A lone tyrosine marks this site on the YjcQ protein, a largely helical surface where nonpolar side chains mix with polar and charged ones. The binder is a nanobody. None of its variants has been made or tested, and all structures and binding effects here are predictions.

Target sequence: MMKLETKELVLVAIYTEYQKDLPKMESISPDSIGIDPQLFNVAICKLDNEGYIRDAVMVFAGDEAFPVVVRTSKVKITNTGIEYIEGLFEIERSSRRYDKVRKVAEKLVDNVASQVLIGYITQVLAGF

Starting nanobody: EVQLVESGGGLVQAGGSLRLSCVASGIDINTGMNAWYRQPPGNERDWVATILKDRTFLADSVKGRFTVSRDNAKNTLYLQMNSLEPEDTATYYCWDFKALIWGQGTLVTVSS

Modelled complex:
């Protein structure tokens, strides 16, 4: 049974959307992947700081350590982020994009906390 | 030859129930990921439900009303539809994510 931190769940969603011919990163939201809005914002901030994504727009209130607003429309996953997810899910780099997304769904199936995320992933698969 | 064949559609009054079946041949759906989609008249296909192993996932518009299940002995996927609304009117399709095939569809019409 695979257990993922919140930032890894968010990165999986970004990785999945990235596999589309025409990714729409604004589709990734707290509601669409079933994550608390504050935890989602913290996760985006952490992923950006750790070099797994870039170009997230983050707004901070005063001297707060984490953003109160996050916009994802211009977010890009980095090669480091891709390698991290593909290593975690044992995905071959040469696999077809459809097979990569299917493997993600299959590996997450027993993770109850990922149920909304799996629904998102299956909608992406339908778009292929 | 690999086939998915949907059945069980028809005309039903609002508030009624229907059970759709999708019989697979040439493939074993017990180990796969399968879904139900629907296409309302004049609209694009919409995702309804997915089953993967013994886990099920439902679109928000049908949560609490629809249930997806499998009968391993019959190689059959089911969609139980309860509390039907006119907005549920559509052709319903079965999908297999590994074989990448559709069934022919079965029409569900919900009258007020």
């Amino acid at each position: 049974m695979m257990k993922l931190e919140t930032k890894e769940l968010v990165l999986v969603a970004i990785y999945t959307e990235y596999q589309k011919d025409l990714p729409k990163m604004e589709s990734i939201s707290p509601d669409s992947i079933g994550i608390d809005p504050q935890l989602f914002n913290v996760a985006i901030c952490k992923l950006d700081n750790e070099g797994y994504i870039r170009d997230a727009v983050m707004v901070f209130a005063g001297d707060e350590a984490f953003p109160v607003v996050v916009r994802t429309s211009k977010v890009k996953i980095t090669n480091t982020g891709i390698e991290y997810i593909e290593g975690l899910f044992e995905i071959e780099r040469s696999s077809r994009r459809y097979d990569k997304v299917r493997k993600v769904a299959e590996k997450l199936v027993d993770n109850v906390a990922s149920q909304v995320l799996i629904g998102y992933i299956t909608q992406v698969l339908a778009g292929f | 030859e690999v086939q998915l064949v949907e059945s069980g559609g028809g005309l039903v009054q609002a508030g009624g129930s229907l059970r759709l079946s999708c019989v697979a041949s040439g493939i074993d759906i017990n180990t796969g990921m399968n879904a139900w989609y629907r296409q309302p008249p004049g609209n694009e296909r919409d995702w309804v439900a997915t089953i993967l192993k013994d886990r099920t996932f439902l679109a928000d518009s049908v949560k609490g009303r629809f249930t997806v299940s499998r009968d391993n002995a019959k190689n059959t996927l089911y969609l139980q539809m309860n509390s039907l609304e006119p907005e549920d009117t559509a052709t319903y399709y079965c999908w297999d994510f590994k074989a990448l095939i559709w069934g022919q569809g079965t029409l569900v019409t919900v009258s007020s």

Numbering runs sequentially along each chain, without an antibody scheme. Each candidate is built from and compared with the reference, the best design so far. Changed residues always belong to the nanobody, and the residues they touch to the target.

## Positions 52 and 97

Should isoleucine in place of Leu52, with alanine in place of Phe97, be avoided? Leu52, in the CDR2 loop, touches target Ala105, Glu106 and Val109. Phe97, in CDR3, touches Leu125 and hydrogen-bonds through its backbone to Tyr98.

No, predicted binding rises sharply, and this becomes the reference. Ile52 keeps the same partners, while Ala97 retains only the backbone bond. Nanobody Met33 and Tyr37 gain contact with Thr122, and Tyr37 bonds to the Gln123 backbone, suggesting that the pair lets the nanobody settle closer.

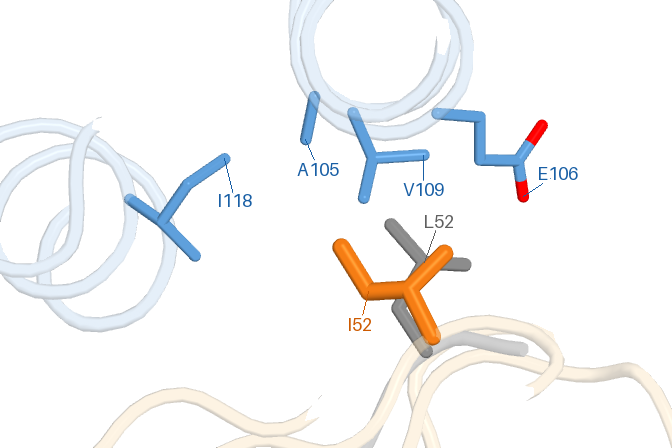
Isoleucine (orange) in place of Leu52 (gray), with target Ala105, Glu106, Val109 and Ile118 (blue). The close-ups each come from a single predicted structure, whose polar contacts are dashed; only those that persist from model to model count as bonds in the text.

## Tyrosine at 57

Does tyrosine in place of Phe57 compromise recognition? This CDR2 ring rests against Val109, Gln115 and Ile118.

Yes, modelled recognition suffers. Tyrosine keeps those contacts and bonds to the Val109 backbone, but nanobody Met33, Tyr37 and Trp47 lose their packing against Thr122. Accommodating the hydroxyl may shift the interface.

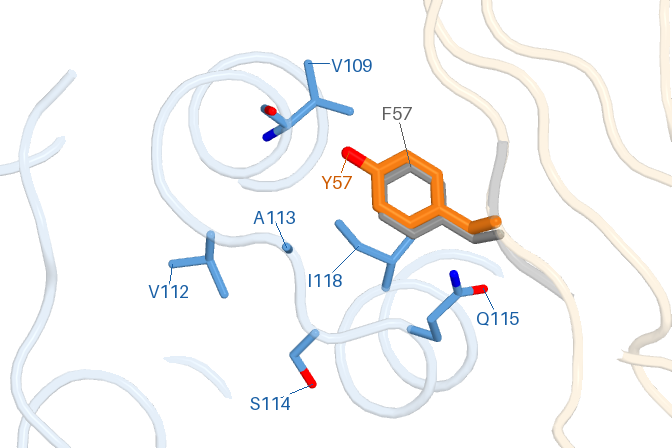
Tyrosine in place of Phe57, near target Val109, Gln115 and Ile118.

## Positions 33 and 95

What should we expect from histidine in place of Met33 and isoleucine in place of Trp95? Met33 (CDR1) and Trp95 (CDR3) both cover Thr122 and Leu125, and reach Ala105 and Ala126 respectively.

Binding is predicted to fall steeply, and no reliable bound arrangement emerges. Added polarity or lost bulk could spoil this shared patch.

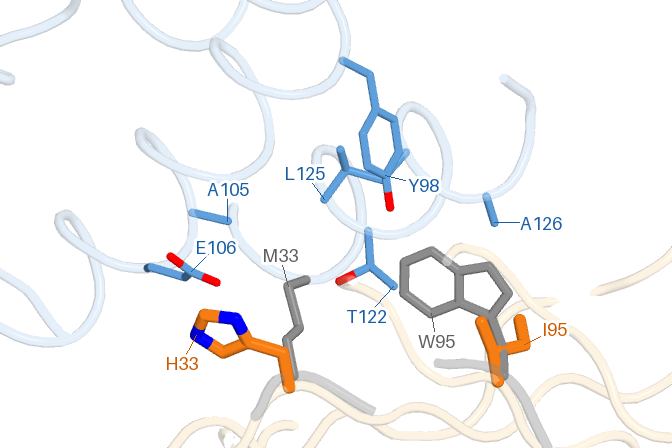
Histidine at 33 and isoleucine at 95, overlaid on the reference pose near target Thr122 and Leu125.

## Positions 52, 97 and 100

Should we avoid combining threonine in place of Ile52, glycine in place of Ala97 and phenylalanine in place of Leu100? Ile52 meets Ala105, Glu106 and Val109, Ala97 bonds to Tyr98, and CDR3's Leu100 touches Tyr98 and Phe128.

Yes, computed binding drops heavily. The nanobody cannot be placed with confidence, and no single change can be blamed.

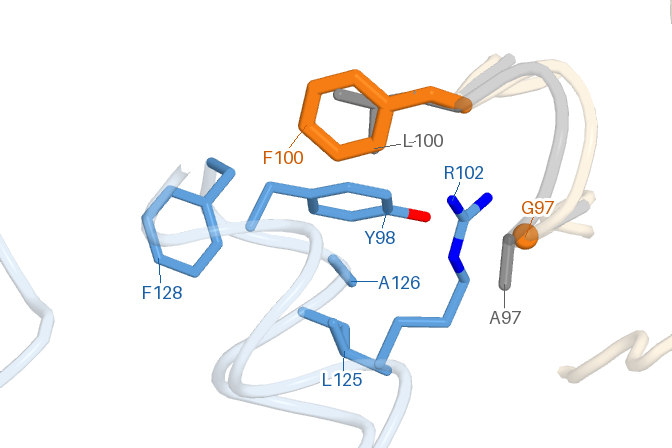
Phenylalanine at 100 and glycine at 97, near target Tyr98, Arg102 and Phe128.

## Asparagine at 50

Does asparagine in place of Thr50 compromise recognition? This CDR2 threonine touches Ile118 and hydrogen-bonds to Thr122.

Yes, severely, in the prediction. Asparagine still bonds to Thr122 but leaves Ile118, and the framework loses contacts with Gln123. Threonine's methyl group probably supplies packing that an amide cannot.

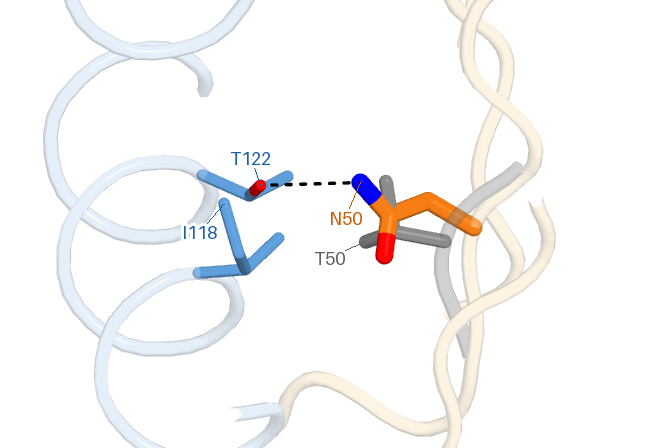
Asparagine in place of Thr50, beside target Ile118 and Thr122.

## Positions 52 and 57

Would valine in place of Ile52, with arginine in place of Phe57, improve, impair or maintain binding? Ile52 touches Ala105, Glu106 and Val109, while Phe57 spans Val109, Gln115 and Ile118.

The prediction is a large impairment, with no dependable pose. A charge beside nonpolar residues, or shorter reach at 52, might be responsible.

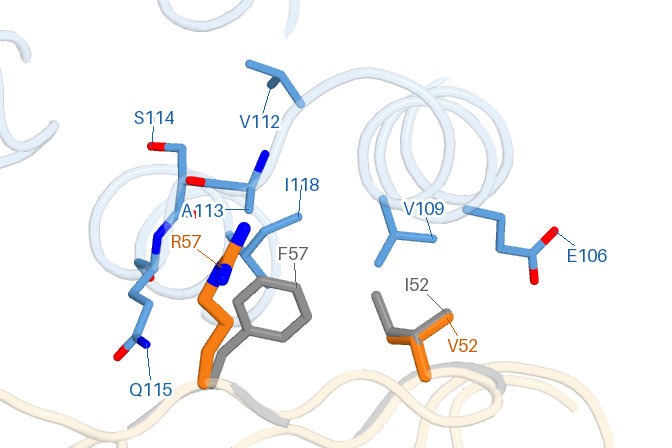
Arginine at 57 and valine at 52, overlaid on the reference pose near target Val109 and Ile118.

## Positions 56 and 57

Should serine in place of Thr56, with threonine in place of Phe57, be avoided? Thr56 only grazes Gln115, one of Phe57's partners.

Not necessarily: predicted binding is about level, and the reference stays. Ser56 has no stable partner, Thr57 touches only Gln115, and nanobody Leu58 loses its backbone bond to that residue. The contacts do not explain this tolerance.

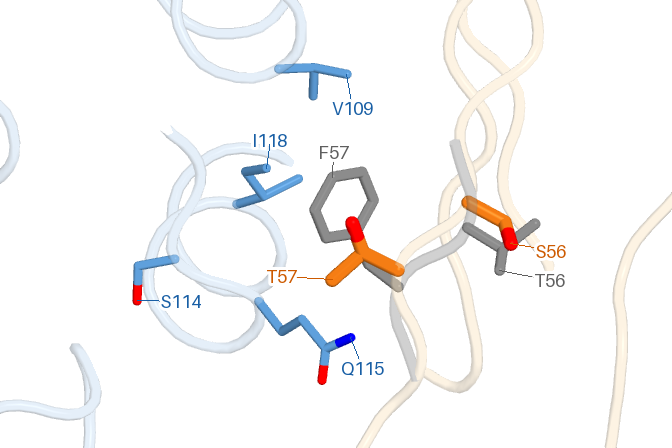
Threonine at 57 and serine at 56, near target Val109, Gln115 and Ile118.

## Leucine at 57

Does leucine in place of Phe57, the ring over Val109, Gln115 and Ile118, compromise recognition?

Yes, modelled recognition is far poorer. Leucine misses Val109, nanobody Thr50 leaves Ile118, and Leu58 loses its bond to Gln115. Since the threonine candidate manages without a ring, leucine's shape may be the trouble.

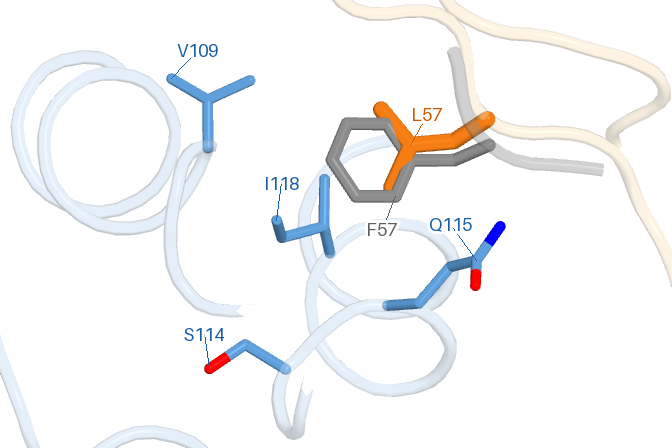
Leucine in place of Phe57, facing target Val109, Gln115 and Ile118.

## Positions 53 and 57

How might binding respond to arginine in place of Lys53 and tryptophan in place of Phe57? Lys53 forms a salt bridge with Asp110, next to Phe57's partner Val109.

It is expected to weaken greatly. Both positions keep their partners, Arg53 adds Val109, and nanobody Arg55 gains a bridge to Asp110, though Leu58 loses its Gln115 bond. The larger ring may crowd the loop, but the contacts leave the cause unclear.

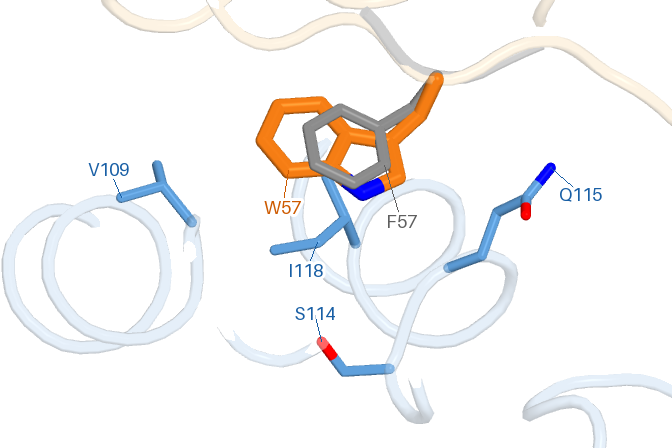
Tryptophan in place of Phe57, near target Val109, Gln115 and Ile118.

## Glutamine at 100

Should glutamine in place of Leu100, which lies against Tyr98 and Phe128, be avoided?

No, it boosts predicted binding and joins the reference. Glutamine keeps Tyr98 and releases Phe128. A polar side chain may be more comfortable at what seems to be the interface's edge.

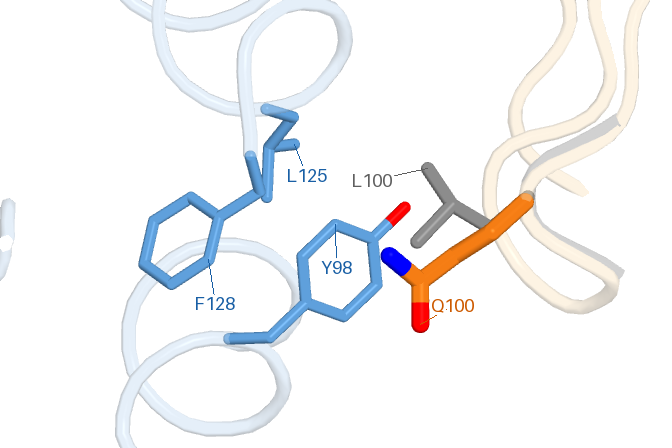
Glutamine in place of Leu100, beside target Tyr98, Leu125 and Phe128.

## Positions 57 and 95

Does leucine in place of Phe57, with glutamine in place of Trp95, compromise recognition? Phe57 covers Val109, Gln115 and Ile118, and Trp95 covers Thr122, Leu125 and Ala126.

Yes, the computed loss is large. Leucine again misses Val109, and Gln95 trades broad packing for a hydrogen bond to Tyr98. Leucine is already costly alone, so glutamine's share is uncertain.

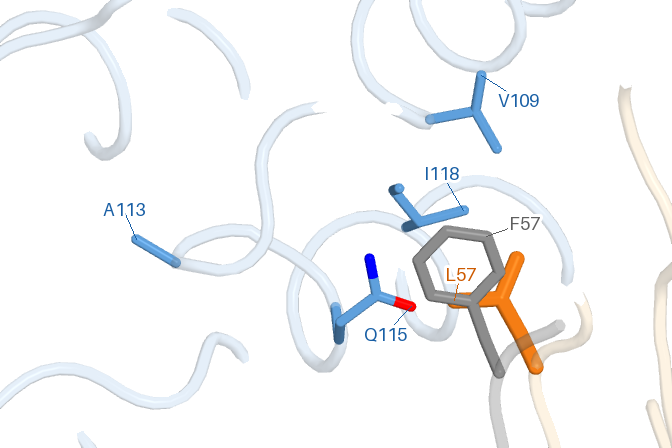
Leucine in place of Phe57, near target Val109, Ala113, Gln115 and Ile118.

## Lysine at 55

Would lysine in place of Arg55 improve, impair or maintain binding? This CDR2 arginine leans on Val109 and bonds to its backbone.

Binding is predicted to hold, and the reference is unchanged. Lysine still touches Val109 and exchanges the hydrogen bond for a salt bridge with Asp110, plausibly an even trade.

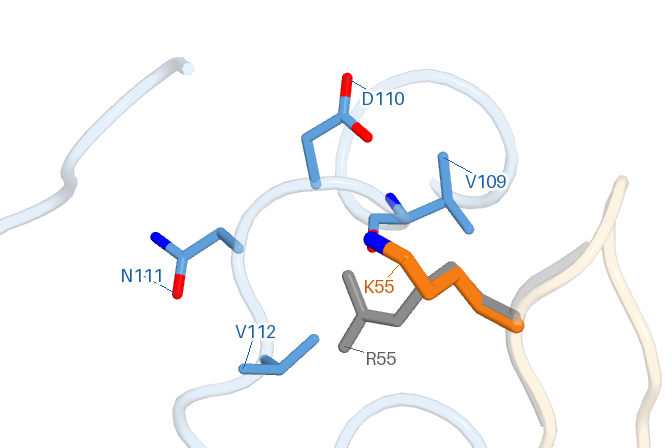
Lysine in place of Arg55, beside target Val109 and Asp110.

## Tyrosine at 58

Should we avoid tyrosine in place of Leu58, a CDR2 residue whose backbone bonds to Gln115?

Not necessarily: it is predicted to be neutral, and is not carried forward. The bond survives, presumably because it needs no particular side chain.

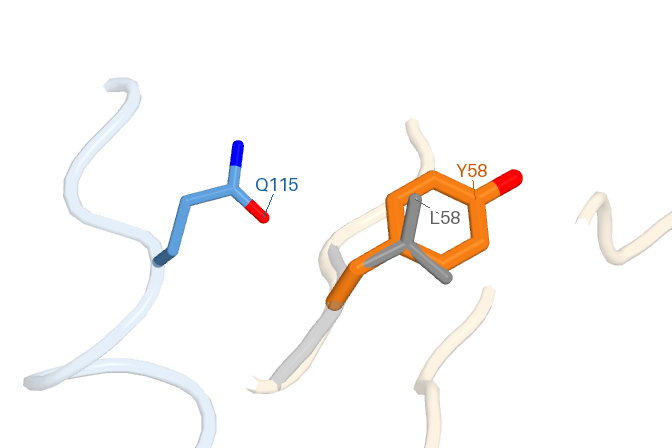
Tyrosine in place of Leu58, beside target Gln115.

## Positions 95 and 98

Does phenylalanine in place of Trp95, with serine in place of Lys98, compromise recognition? Trp95 spans Thr122, Leu125 and Ala126, while nanobody Lys98 merely brushes Arg102.

Yes, predicted recognition declines. Phe95 loses Thr122, Ser98 only skims target Tyr98 and Arg102, and nanobody Ile52 leaves Ala105 and Glu106. The smaller ring may cover too little of the helix.

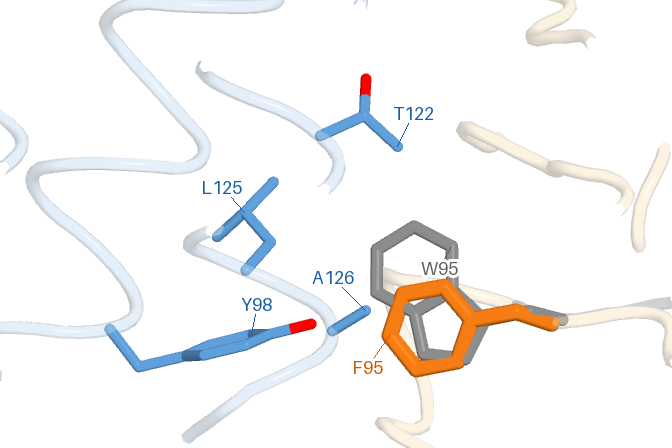
Phenylalanine in place of Trp95, near target Thr122, Leu125 and Ala126.

## Serine at 50

What should we expect from serine in place of Thr50, which touches Ile118 and bonds to Thr122?

Modelled binding weakens. Like asparagine, serine keeps the hydrogen bond but loses Ile118, strengthening the inference that nonpolar contact matters here.

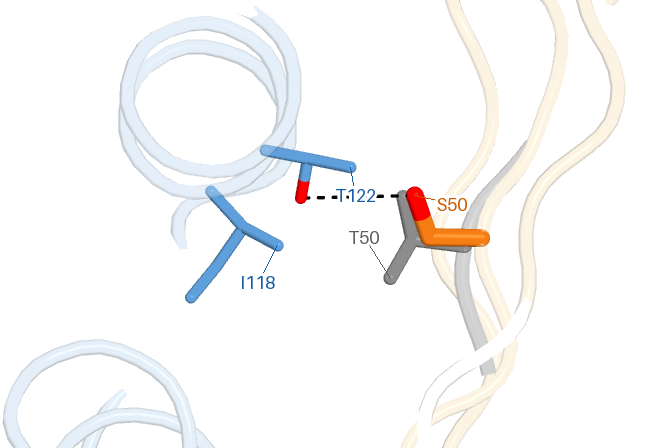
Serine in place of Thr50, beside target Ile118 and Thr122.

## Positions 50, 57 and 58

Should we avoid combining isoleucine in place of Thr50, valine in place of Phe57 and threonine in place of Leu58? Together, the old residues pack against Val109, Gln115 and Ile118 and bond to Thr122 and Gln115.

No, predicted binding improves, making this the reference. Ile50 lies against Ile118 and Thr122 without the hydrogen bond, Val57 keeps Gln115 and Ile118, and Thr58 has no lasting contact. Nanobody Arg55 gains a salt bridge with Asp110, while some framework contacts disappear. Fuller packing at 50 may help, though the credit belongs to the combination.

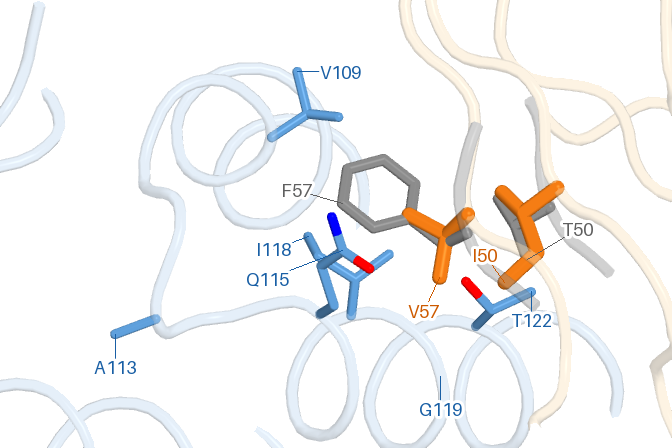
Valine at 57 and isoleucine at 50, near target Gln115, Ile118 and Thr122.

## Positions 53, 57 and 97

Do alanine in place of Lys53, threonine in place of Val57 and proline in place of Ala97 compromise recognition? Lys53 now only grazes Glu106, Val57 meets Gln115 and Ile118, and Ala97 touches Arg102 and bonds to Tyr98.

Yes, computed recognition deteriorates sharply. Ala53 has no stable partner, and Pro97 keeps the bond but swaps Arg102 for Leu125. Thr57 and nanobody Ile50 both lose Ile118, and Trp95 loses Thr122, suggesting a looser hold on that helix.

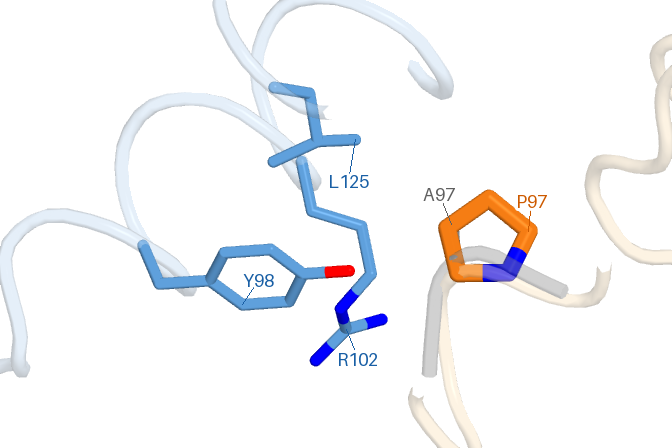
Proline in place of Ala97, near target Tyr98, Arg102 and Leu125.

## What the target wants

The best design is the candidate carrying Ile50, Ile52, Val57, Thr58, Ala97 and Gln100, which is predicted to bind far better than the start.

Final nanobody: EVQLVESGGGLVQAGGSLRLSCVASGIDINTGMNAWYRQPPGNERDWVAIIIKDRTVTADSVKGRFTVSRDNAKNTLYLQMNSLEPEDTATYYCWDAKAQIWGQGTLVTVSS

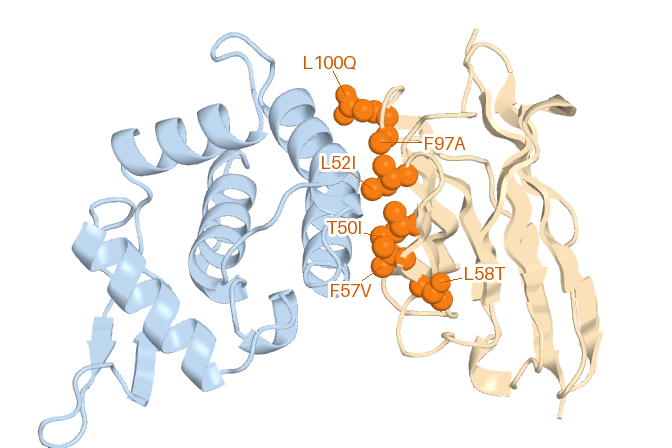
The final complex, with the target pale blue, the nanobody pale orange and changed side chains as orange spheres.

The predictions favor nonpolar coverage of the target helix from Ile118 to Ala126. Nanobody Met33 and Trp95 supply long or broad side chains there, backed by the framework aromatics Tyr37, Trp47 and Trp102. Position 50 does best with a side chain that branches near the backbone and reaches Ile118. Similarly branched residues serve at 52, against Glu106 and Val109, and at 57, against Gln115 and Ile118, although all three final choices arrive in combinations.

Around that core, the predictions favor a small alanine at 97 and a polar glutamine at 100, both beside target Tyr98, and accept either arginine or lysine at 55 near Asp110. They argue against serine or asparagine at 50, and leucine or tyrosine at 57. Less certainly, since other changes accompany them, they also disfavor arginine or tryptophan at 57 and smaller replacements for Trp95. On this surface, an extra hydrogen bond appears to be poor compensation for lost packing around target Ile118 and Thr122.